Biochemist: The target is a gene transfer agent family protein from Pseudomonadota.

Target sequence: MTPSQTIIHEATRTFAVTDTKGRSLLLRRLTALDTLRLFKAAGPELAQNEAWLGMAGLAFSVVEISGVPIPAPKSEAQIEGIIERLGDEGLAAIASALKPNEADPTAGSDVGNSLGTPS

Starting minibinder: NELMELLASMTKRFRRFSKRWAAREKITVKALKKTDKKDTEKTKRLKLMKTLFAAFHAFYRIMANLLNDELERLKKAAQ

Here is the predicted structure of the unmutated complex.
């Protein structure tokens, strides 16, 4: 039974990871439009802050934390609120999911480090 | 047009960011190799930094590719 993987397939752009706290994070793949929305939410000064924008991009990918829907953020404050809820553990789980090449989820040890394959 | 120019500019910017974060990840890996394994606090911090920097590299690469794909689609539509 693979309900999380089936949901990812059916939803076309969502997939789940588990952080080291045991929370299930439902993530979505961002579109070009989401990129522009992230830039708009960041504003011109924060969009130049590469670390902030990178963390904001991780937050933008989140649709649910532990089954609780997270609305797409529209402002700096909303982005930072999501980052705070994620904490180091959530951010690391999302970061690890983005690090592997996403062309093949069964691609051996590189994807085998993936935190999005619950057992 | 103005949207295509914006997309091209953002693509270029994100590619540049991606290269910088890849370089920062390499520096963090080197620092981790030089860190005494018994210094557990420094090791934990460097491992988190490495993970985040690798993710930032991947994030900016993916975003640049998405924007470039959209730019190419708009160029074809404008022909």
């Amino acid at each position: 039974m693979t309900p999380s993987q089936t949901i990812i397939h059916e939803a076309t752009r969502t997939f789940a990871v588990t952080d080291t706290k045991g929370r299930s994070l439902l993530l979505r793949r961002l579109t070009a439009l989401d990129t522009l929305r992230l830039f708009k939410a960041a504003g011109p000064e924060l969009a130049q802050n590469e670390a902030w924008l990178g963390m904001a991009g991780l937050a933008f990918s989140v649709v649910e934390i532990s089954g609780v829907p997270i609305p797409a953020p529209k402002s700096e404050a909303q982005i930072e609120g999501i980052i705070e809820r994620l904490g180091d553990e959530g951010l690391a789980a999302i970061a690890s999911a983005l690090k592997p090449n996403e062309a093949d989820p069964t691609a051996g040890s590189d994807v085998g480090n993936s935190l999005g394959t619950p057992s | 047009n103005e949207l295509m120019e914006l997309l091209a500019s953002m693509t270029k910017r994100f590619r540049r960011f991606s290269k910088r974060w890849a370089a920062r990840e390499k520096i963090t890996v080197k620092a981790l190799k030089k860190t005494d394994k018994k210094d557990t606090e420094k090791t934990k911090r460097l491992k988190l930094m490495k993970t985040l920097f690798a993710a930032f590299h991947a994030f900016y690469r993916i975003m640049a590719n998405l924007l470039n794909d959209e730019l190419e689609r708009l160029k074809k539509a404008a022909q």

Structural biologist: The structures and binding effects here are all model predictions, so experiments might show something different.

Biochemist: The first step changes binder Lys50 to Arg. Does that favour binding or disfavour it?

Structural biologist: Neither, the prediction suggests, so the starting design remains our baseline. Lys50 sits on the binder's second helix, near the like-charged target Lys99. Arginine makes no lasting contact, and that difference appears to matter little.

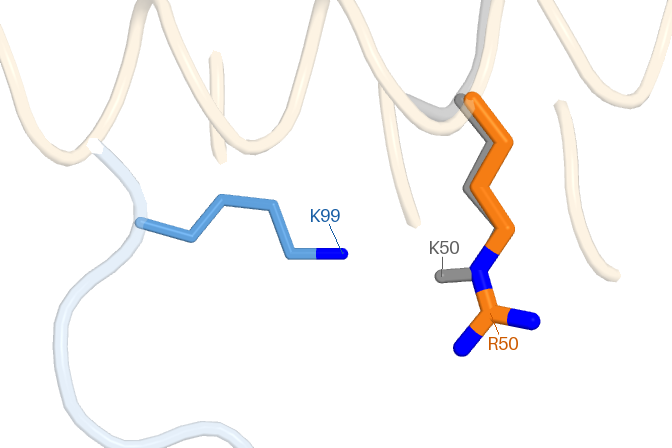
Binder Lys50 to Arg near target Lys99, with the old side chain gray, the new one orange and the target's residues blue. Each close-up shows one of several predicted models, with close polar atoms joined by dashes; a bond that most other predictions lack is treated as absent in the text.

Biochemist: Can I order Arg13 to Tyr with Arg20 to Tyr without worrying about losing binding?

Structural biologist: No, binding is predicted to drop. On the first helix, Arg13 lies against target Phe39 and Gln48 and hydrogen-bonds to the Ala47 backbone, while Arg20 forms a salt bridge with target Glu50. Losing those charged groups may be the cause, but the variant cannot be placed reliably, and neither edit is isolated.

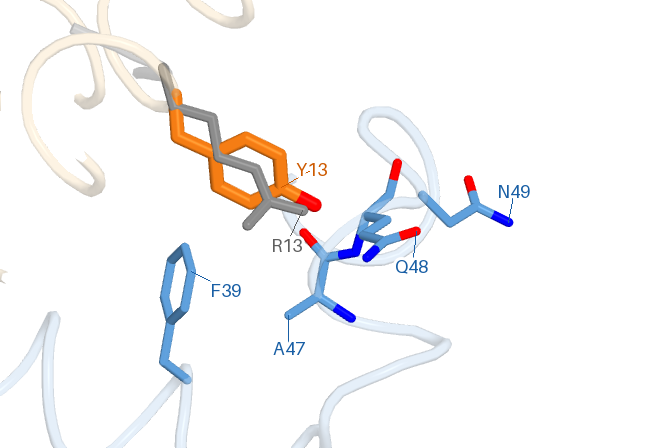
Binder Arg13 to Tyr, with target Phe39, Ala47 and Gln48.

Biochemist: Could you help me understand how Met63 to Gln affects recognition of the target?

Structural biologist: Predicted recognition improves greatly, and this becomes the baseline. Met63, on the second helix, rests against target Leu30 and Thr35. Glutamine instead hydrogen-bonds to Thr35, so a similarly sized polar side chain probably suits that hydroxyl better.

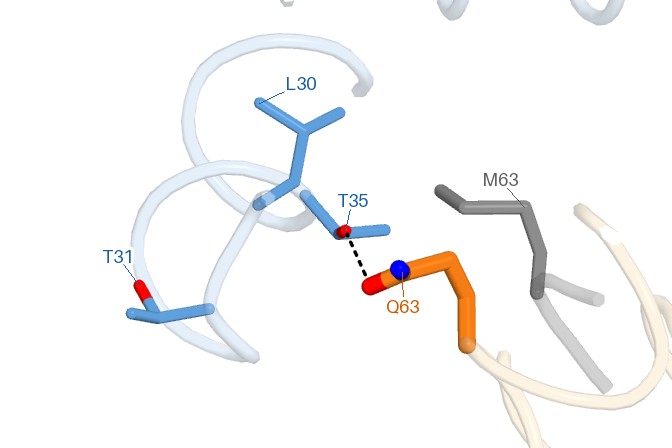
Binder Met63 to Gln, with target Leu30, Thr31 and Thr35.

Biochemist: Compare the Phe56 to Ile variant with the baseline: which binds more tightly?

Structural biologist: The baseline, by a wide predicted margin. Phe56, midway along the second helix, covers target Gly54, Met55 and Leu58. Isoleucine loses Leu58, perhaps for lack of reach. The binder also shifts, bringing its Ala55 against target Leu58 and its Phe59 against target Leu30, without making up the loss.

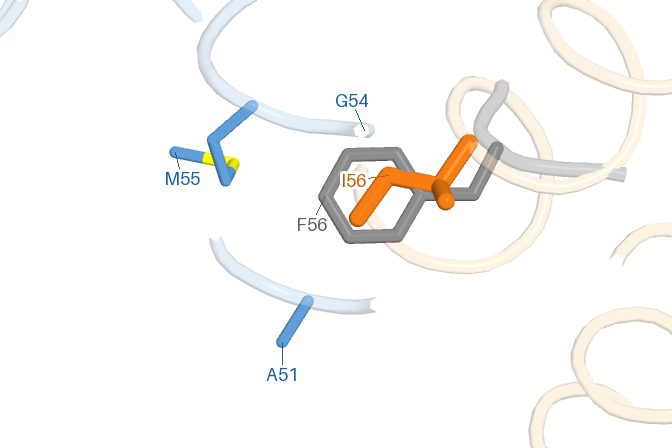
Binder Phe56 to Ile, with target Ala51, Gly54 and Met55, and the old binder overlaid on the new pose.

Biochemist: Does Gln63 to His favour binding or disfavour it?

Structural biologist: It strongly disfavours it in the model, so Gln63 stays. Histidine keeps the hydrogen bond to target Thr35 and packs against Leu30 and Thr35, but binder Leu67 loses target Ala32. The hydrogen bond alone seems insufficient, and a rigid ring may fit less well than a flexible amide.

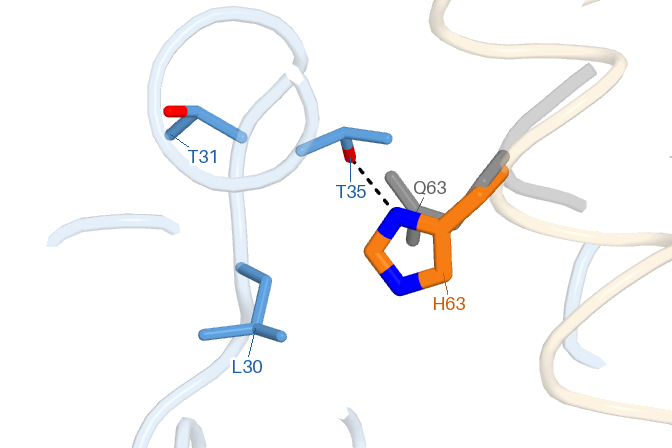
Binder Gln63 to His, with target Leu30, Thr31 and Thr35.

Biochemist: Can I order Phe56 to Thr and expect to keep binding?

Structural biologist: No, predicted binding falls sharply. Where phenylalanine spans target Gly54, Met55 and Leu58, threonine only grazes Gly54. Like isoleucine, it branches close to the backbone, and being smaller and polar, it probably leaves this hydrophobic patch poorly covered.

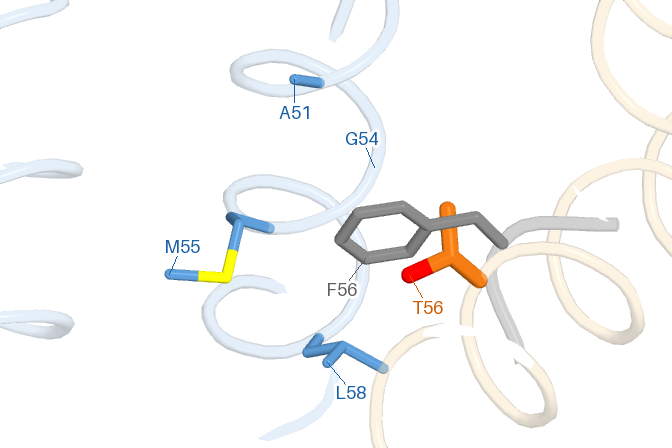
Binder Phe56 to Thr, with target Gly54, Met55 and Leu58.

Biochemist: What do Arg20 to Gln and Leu67 to His together do to recognition?

Structural biologist: Modelled recognition suffers badly. In the baseline, Arg20 pairs with target Glu50, and Leu67, late in the second helix, contacts target Ala32 and Thr35. The variant has no dependable pose, so the lost charge, the more polar ring or both could be responsible.

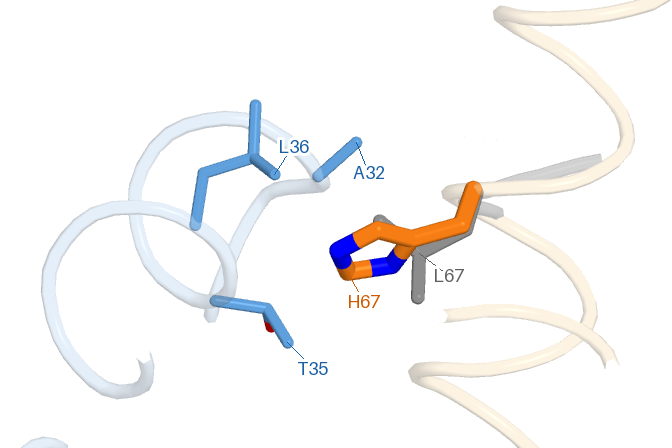
Binder Leu67 to His, overlaid on the earlier design's pose, with target Ala32, Thr35 and Leu36.

Biochemist: Which binds more tightly, the Met10 to Tyr variant or the baseline?

Structural biologist: The baseline is predicted to, by far. From the first helix, Met10 lies across target Thr35, Leu36 and Phe39. Tyrosine retains only Phe39, and binder Arg13 loses its hydrogen bond to target Ala47, although binder Leu52 gains target Met55. A flexible chain probably follows this surface better than a flat ring.

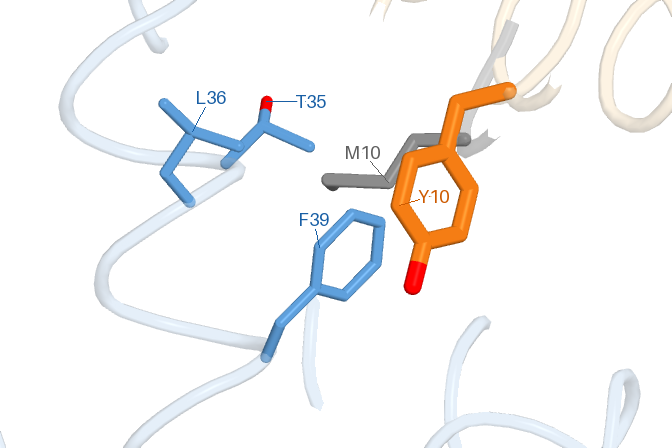
Binder Met10 to Tyr, with target Thr35, Leu36 and Phe39.

Biochemist: Is Leu46 to Phe favourable or unfavourable for binding?

Structural biologist: Neither, as modelled, and the baseline stands. This second-helix position makes no persistent contact with the target as either residue, which fits the lack of effect.

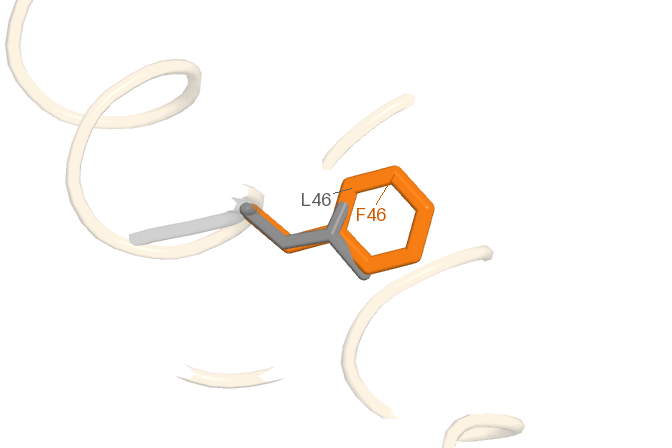
Binder Leu46 to Phe, with the old binder overlaid on the new pose and no target residue near enough to draw.

Biochemist: Could I order Leu7 to Trp without sacrificing binding?

Structural biologist: No, a large drop is expected. Leu7, early in the first helix, sits against target Leu36. Tryptophan meets target Ala32 instead, and a new contact between binder Phe59 and target Leu38 does not compensate. The indole may be too bulky to take leucine's place.

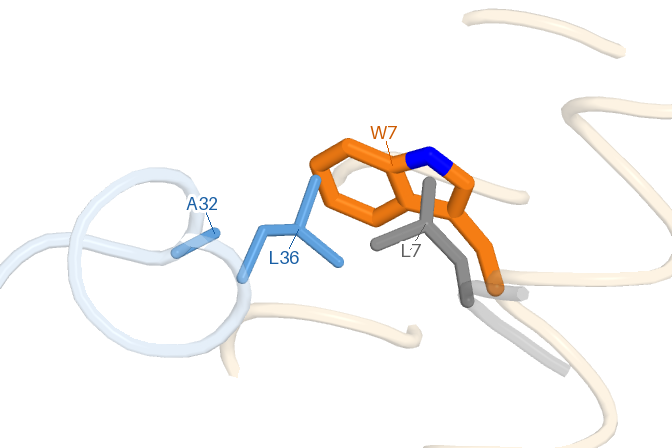
Binder Leu7 to Trp, with target Ala32 and Leu36.

Biochemist: I wonder how Phe14 to Arg with Arg20 to Pro affects recognition.

Structural biologist: It suffers severely in the prediction, and no trustworthy pose emerges. In the baseline, Phe14 nestles against target Thr35 and Leu53, and Arg20 pairs with target Glu50. This step puts a charge in a largely nonpolar spot, removes a salt-bridge partner and risks distorting the first helix with proline. Any of these could contribute.

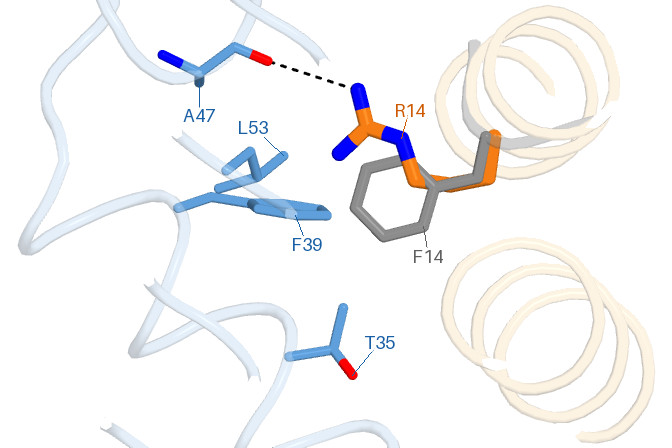
Binder Phe14 to Arg, with target Thr35, Phe39 and Leu53.

Biochemist: Between the Arg24 to Tyr variant and the baseline, which holds the target more tightly?

Structural biologist: The baseline, with a large computed advantage. Arg24, on the first helix, also forms a salt bridge with target Glu50. Tyrosine finds no stable partner, and the hydrogen bond from binder Arg13 to target Ala47 disappears too. That suggests positive charge matters here.

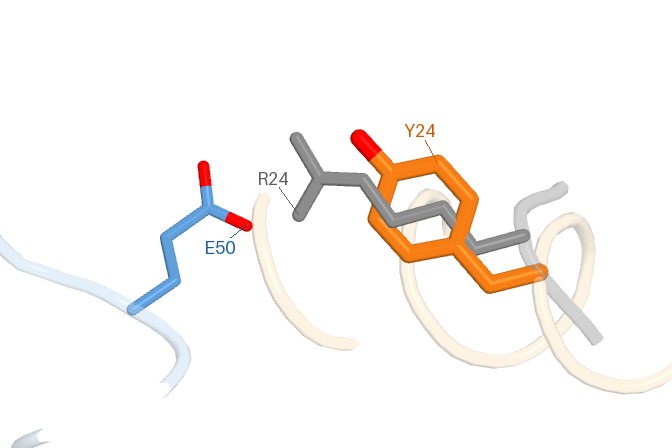
Binder Arg24 to Tyr, with target Glu50.

Biochemist: Does Trp21 to Phe favour binding or disfavour it?

Structural biologist: It favours predicted binding, and the edit joins the baseline. Trp21, on the first helix, hydrogen-bonds to target Glu50 and leans on Glu50 and Ala51. Phenylalanine keeps the packing without the bond, which therefore looks dispensable. The contacts do not explain why the smaller ring does better.

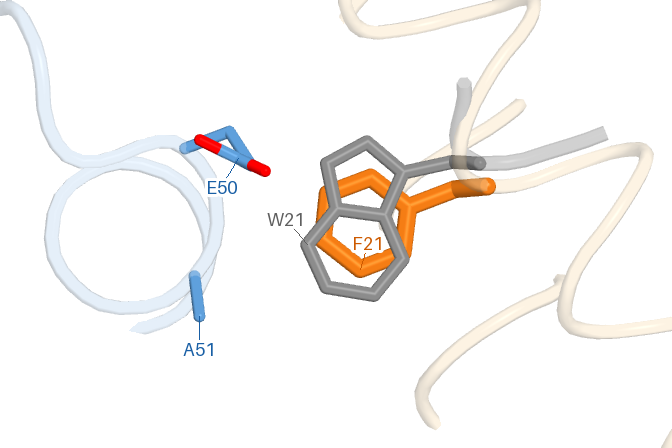
Binder Trp21 to Phe, with target Glu50 and Ala51.

Biochemist: Can I order Phe59 to Val without worrying about binding?

Structural biologist: No, binding is expected to weaken. Phe59, on the second helix, lies over target Gly57, whereas valine touches target Leu98. Glycine has no side chain, so it probably leaves a hollow that the larger ring fills better.

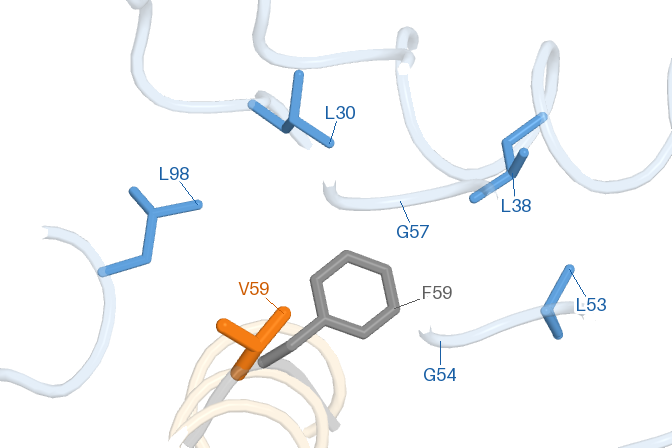
Binder Phe59 to Val, with target residues including Gly57 and Leu98.

Biochemist: Help me understand the effect of Phe17 to Trp with Ala55 to Gly on recognition.

Structural biologist: Predicted recognition improves, and both edits enter the baseline. On the first helix, Trp17 contacts target Gln48 and Glu50, as phenylalanine does. On the second, Ala55 rests on target Ala95, while glycine only brushes Ala95 and Leu98.

Elsewhere, binder Ala58 gains target Leu98, and binder Thr51 replaces Leu48 against target Ala92. Binder Met10 loses target Thr35, and binder Arg13 loses its bond to target Ala47. The helices may settle a little differently, but neither edit can take the credit alone.

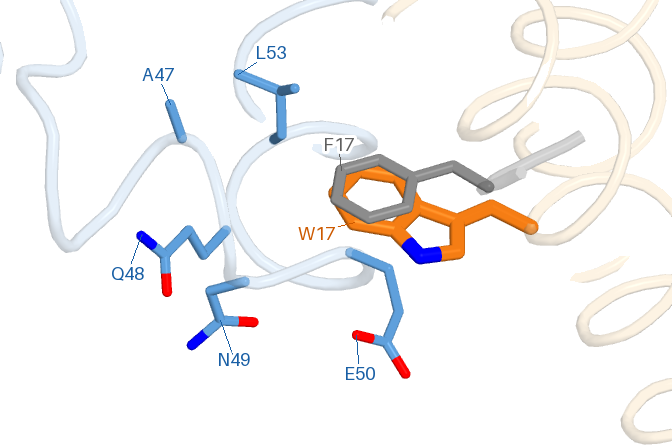
Binder Phe17 to Trp, with target residues including Gln48 and Glu50.

Biochemist: Compare Phe21 to Met plus Tyr60 to Lys with the baseline: which binds more tightly?

Structural biologist: The baseline, and the predicted gap is large. Tyr60, on the second helix, hydrogen-bonds to the backbone of target Glu50 and Gly54 and presses against Leu53 and Gly54. Lysine only skims them. Met21 keeps target Glu50 but loses Ala51, and other packing rearranges, with binder Leu7 and Phe14 losing target Leu36 and Leu53 respectively. Losing tyrosine's anchoring is a plausible cause, though this step does not isolate it.

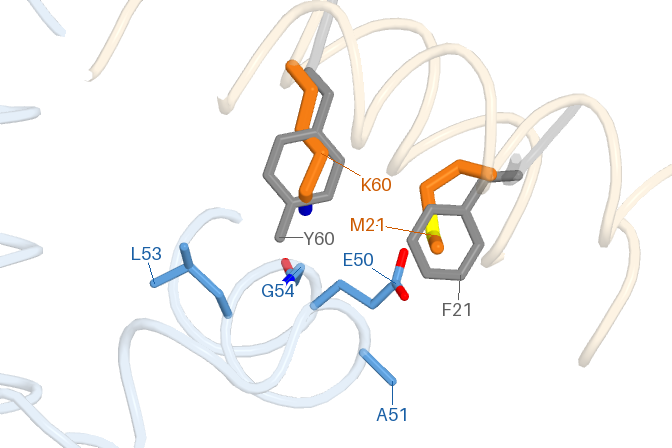
Binder Tyr60 to Lys and Phe21 to Met, with target Glu50, Ala51, Leu53 and Gly54.

Biochemist: Do Trp17 to Thr and Arg61 to Ala together favour or disfavour binding?

Structural biologist: Neither, it seems from the prediction, so the baseline is unchanged. Thr17 keeps target Glu50 but gives up Gln48. On the second helix, Arg61 has no regular partner, and alanine just grazes target Pro100. Binder Arg13 regains target Ala47 and Gln48 and binder Phe56 gains target Ala51, while binder Leu7 and Glu70 lose their contacts. These changes may cancel out.

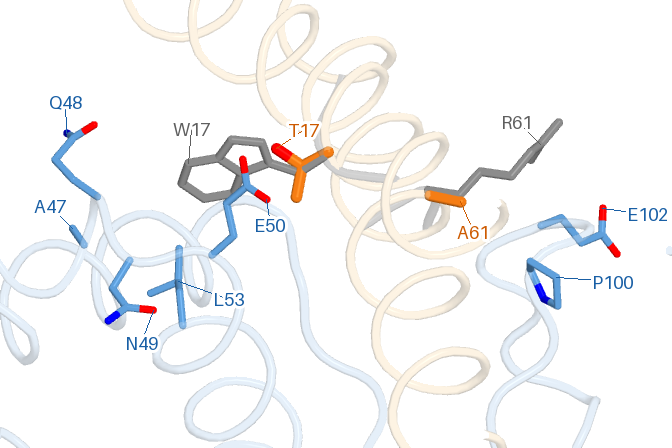
Binder Trp17 to Thr and Arg61 to Ala, with target residues including Gln48, Glu50 and Pro100.

Biochemist: Can I order Leu48 to Phe with Phe56 to Leu without losing binding?

Structural biologist: Yes, predicted binding holds steady, though the baseline stays as it is. On the second helix, Phe48 keeps leucine's contact with target Asp88 and adds Ala92. Leu56 retains target Gly54 and Leu58, while target Met55 passes to binder Leu52, among other packing changes. Unlike isoleucine and threonine, leucine still reaches Leu58, which may explain the tolerance, but Phe48 could also be compensating.

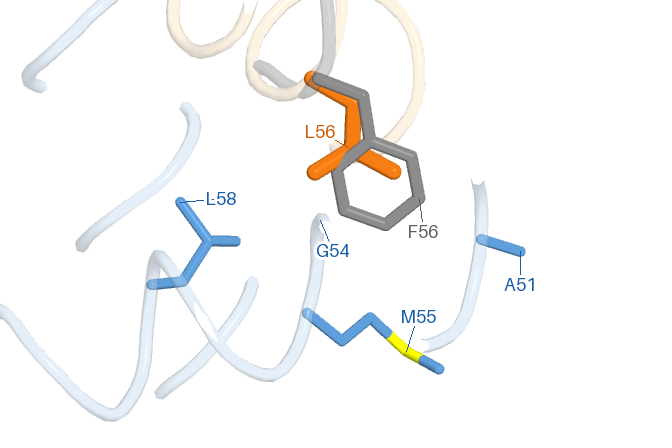
Binder Phe56 to Leu, with target Gly54, Met55 and Leu58.

Biochemist: Which design comes out best overall?

Structural biologist: The one carrying Phe17 to Trp, Trp21 to Phe, Ala55 to Gly and Met63 to Gln. It is predicted to bind far better than the start, with a confidently modelled interface.

Its sequence: NELMELLASMTKRFRRWSKRFAAREKITVKALKKTDKKDTEKTKRLKLMKTLFAGFHAFYRIQANLLNDELERLKKAAQ

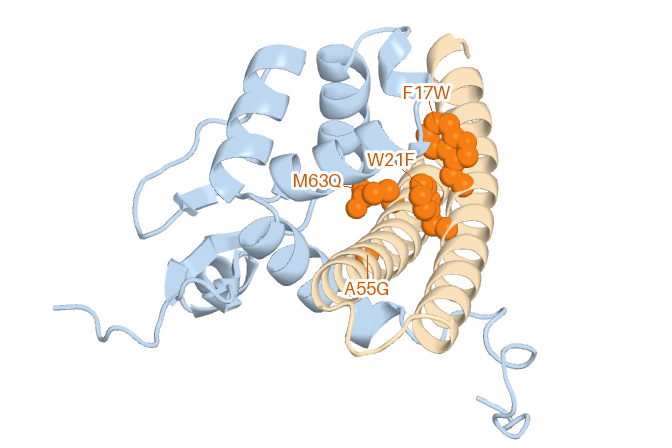
The whole final complex, with the target pale blue, the binder pale orange and side chains that differ from the start as orange spheres.

Biochemist: So what does this target want from a binder?

Structural biologist: On the binder's first helix, the predictions favour hydrophobic Leu7, Met10 and Phe14 against target Thr35, Leu36, Phe39 and Leu53. They also favour positive Arg20 and Arg24 beside target Glu50, with Phe21 packing alongside, although only Arg24 of the arginines is changed alone. Binder position 17 appears more tolerant.

On the second helix, they favour a hydrophobic residue at 56 that reaches target Leu58, a ring at 59 over target Gly57, and glutamine at 63 bonding to target Thr35. Binder Tyr60, bonding to the target backbone, and Leu67 also look worth keeping, though their evidence, like Phe14's, comes from paired edits.

The predictions argue against bulky aromatics at binder positions 7 and 10, beta-branched residues at 56 and 59, histidine at 63, and removing the positive charges around target Glu50.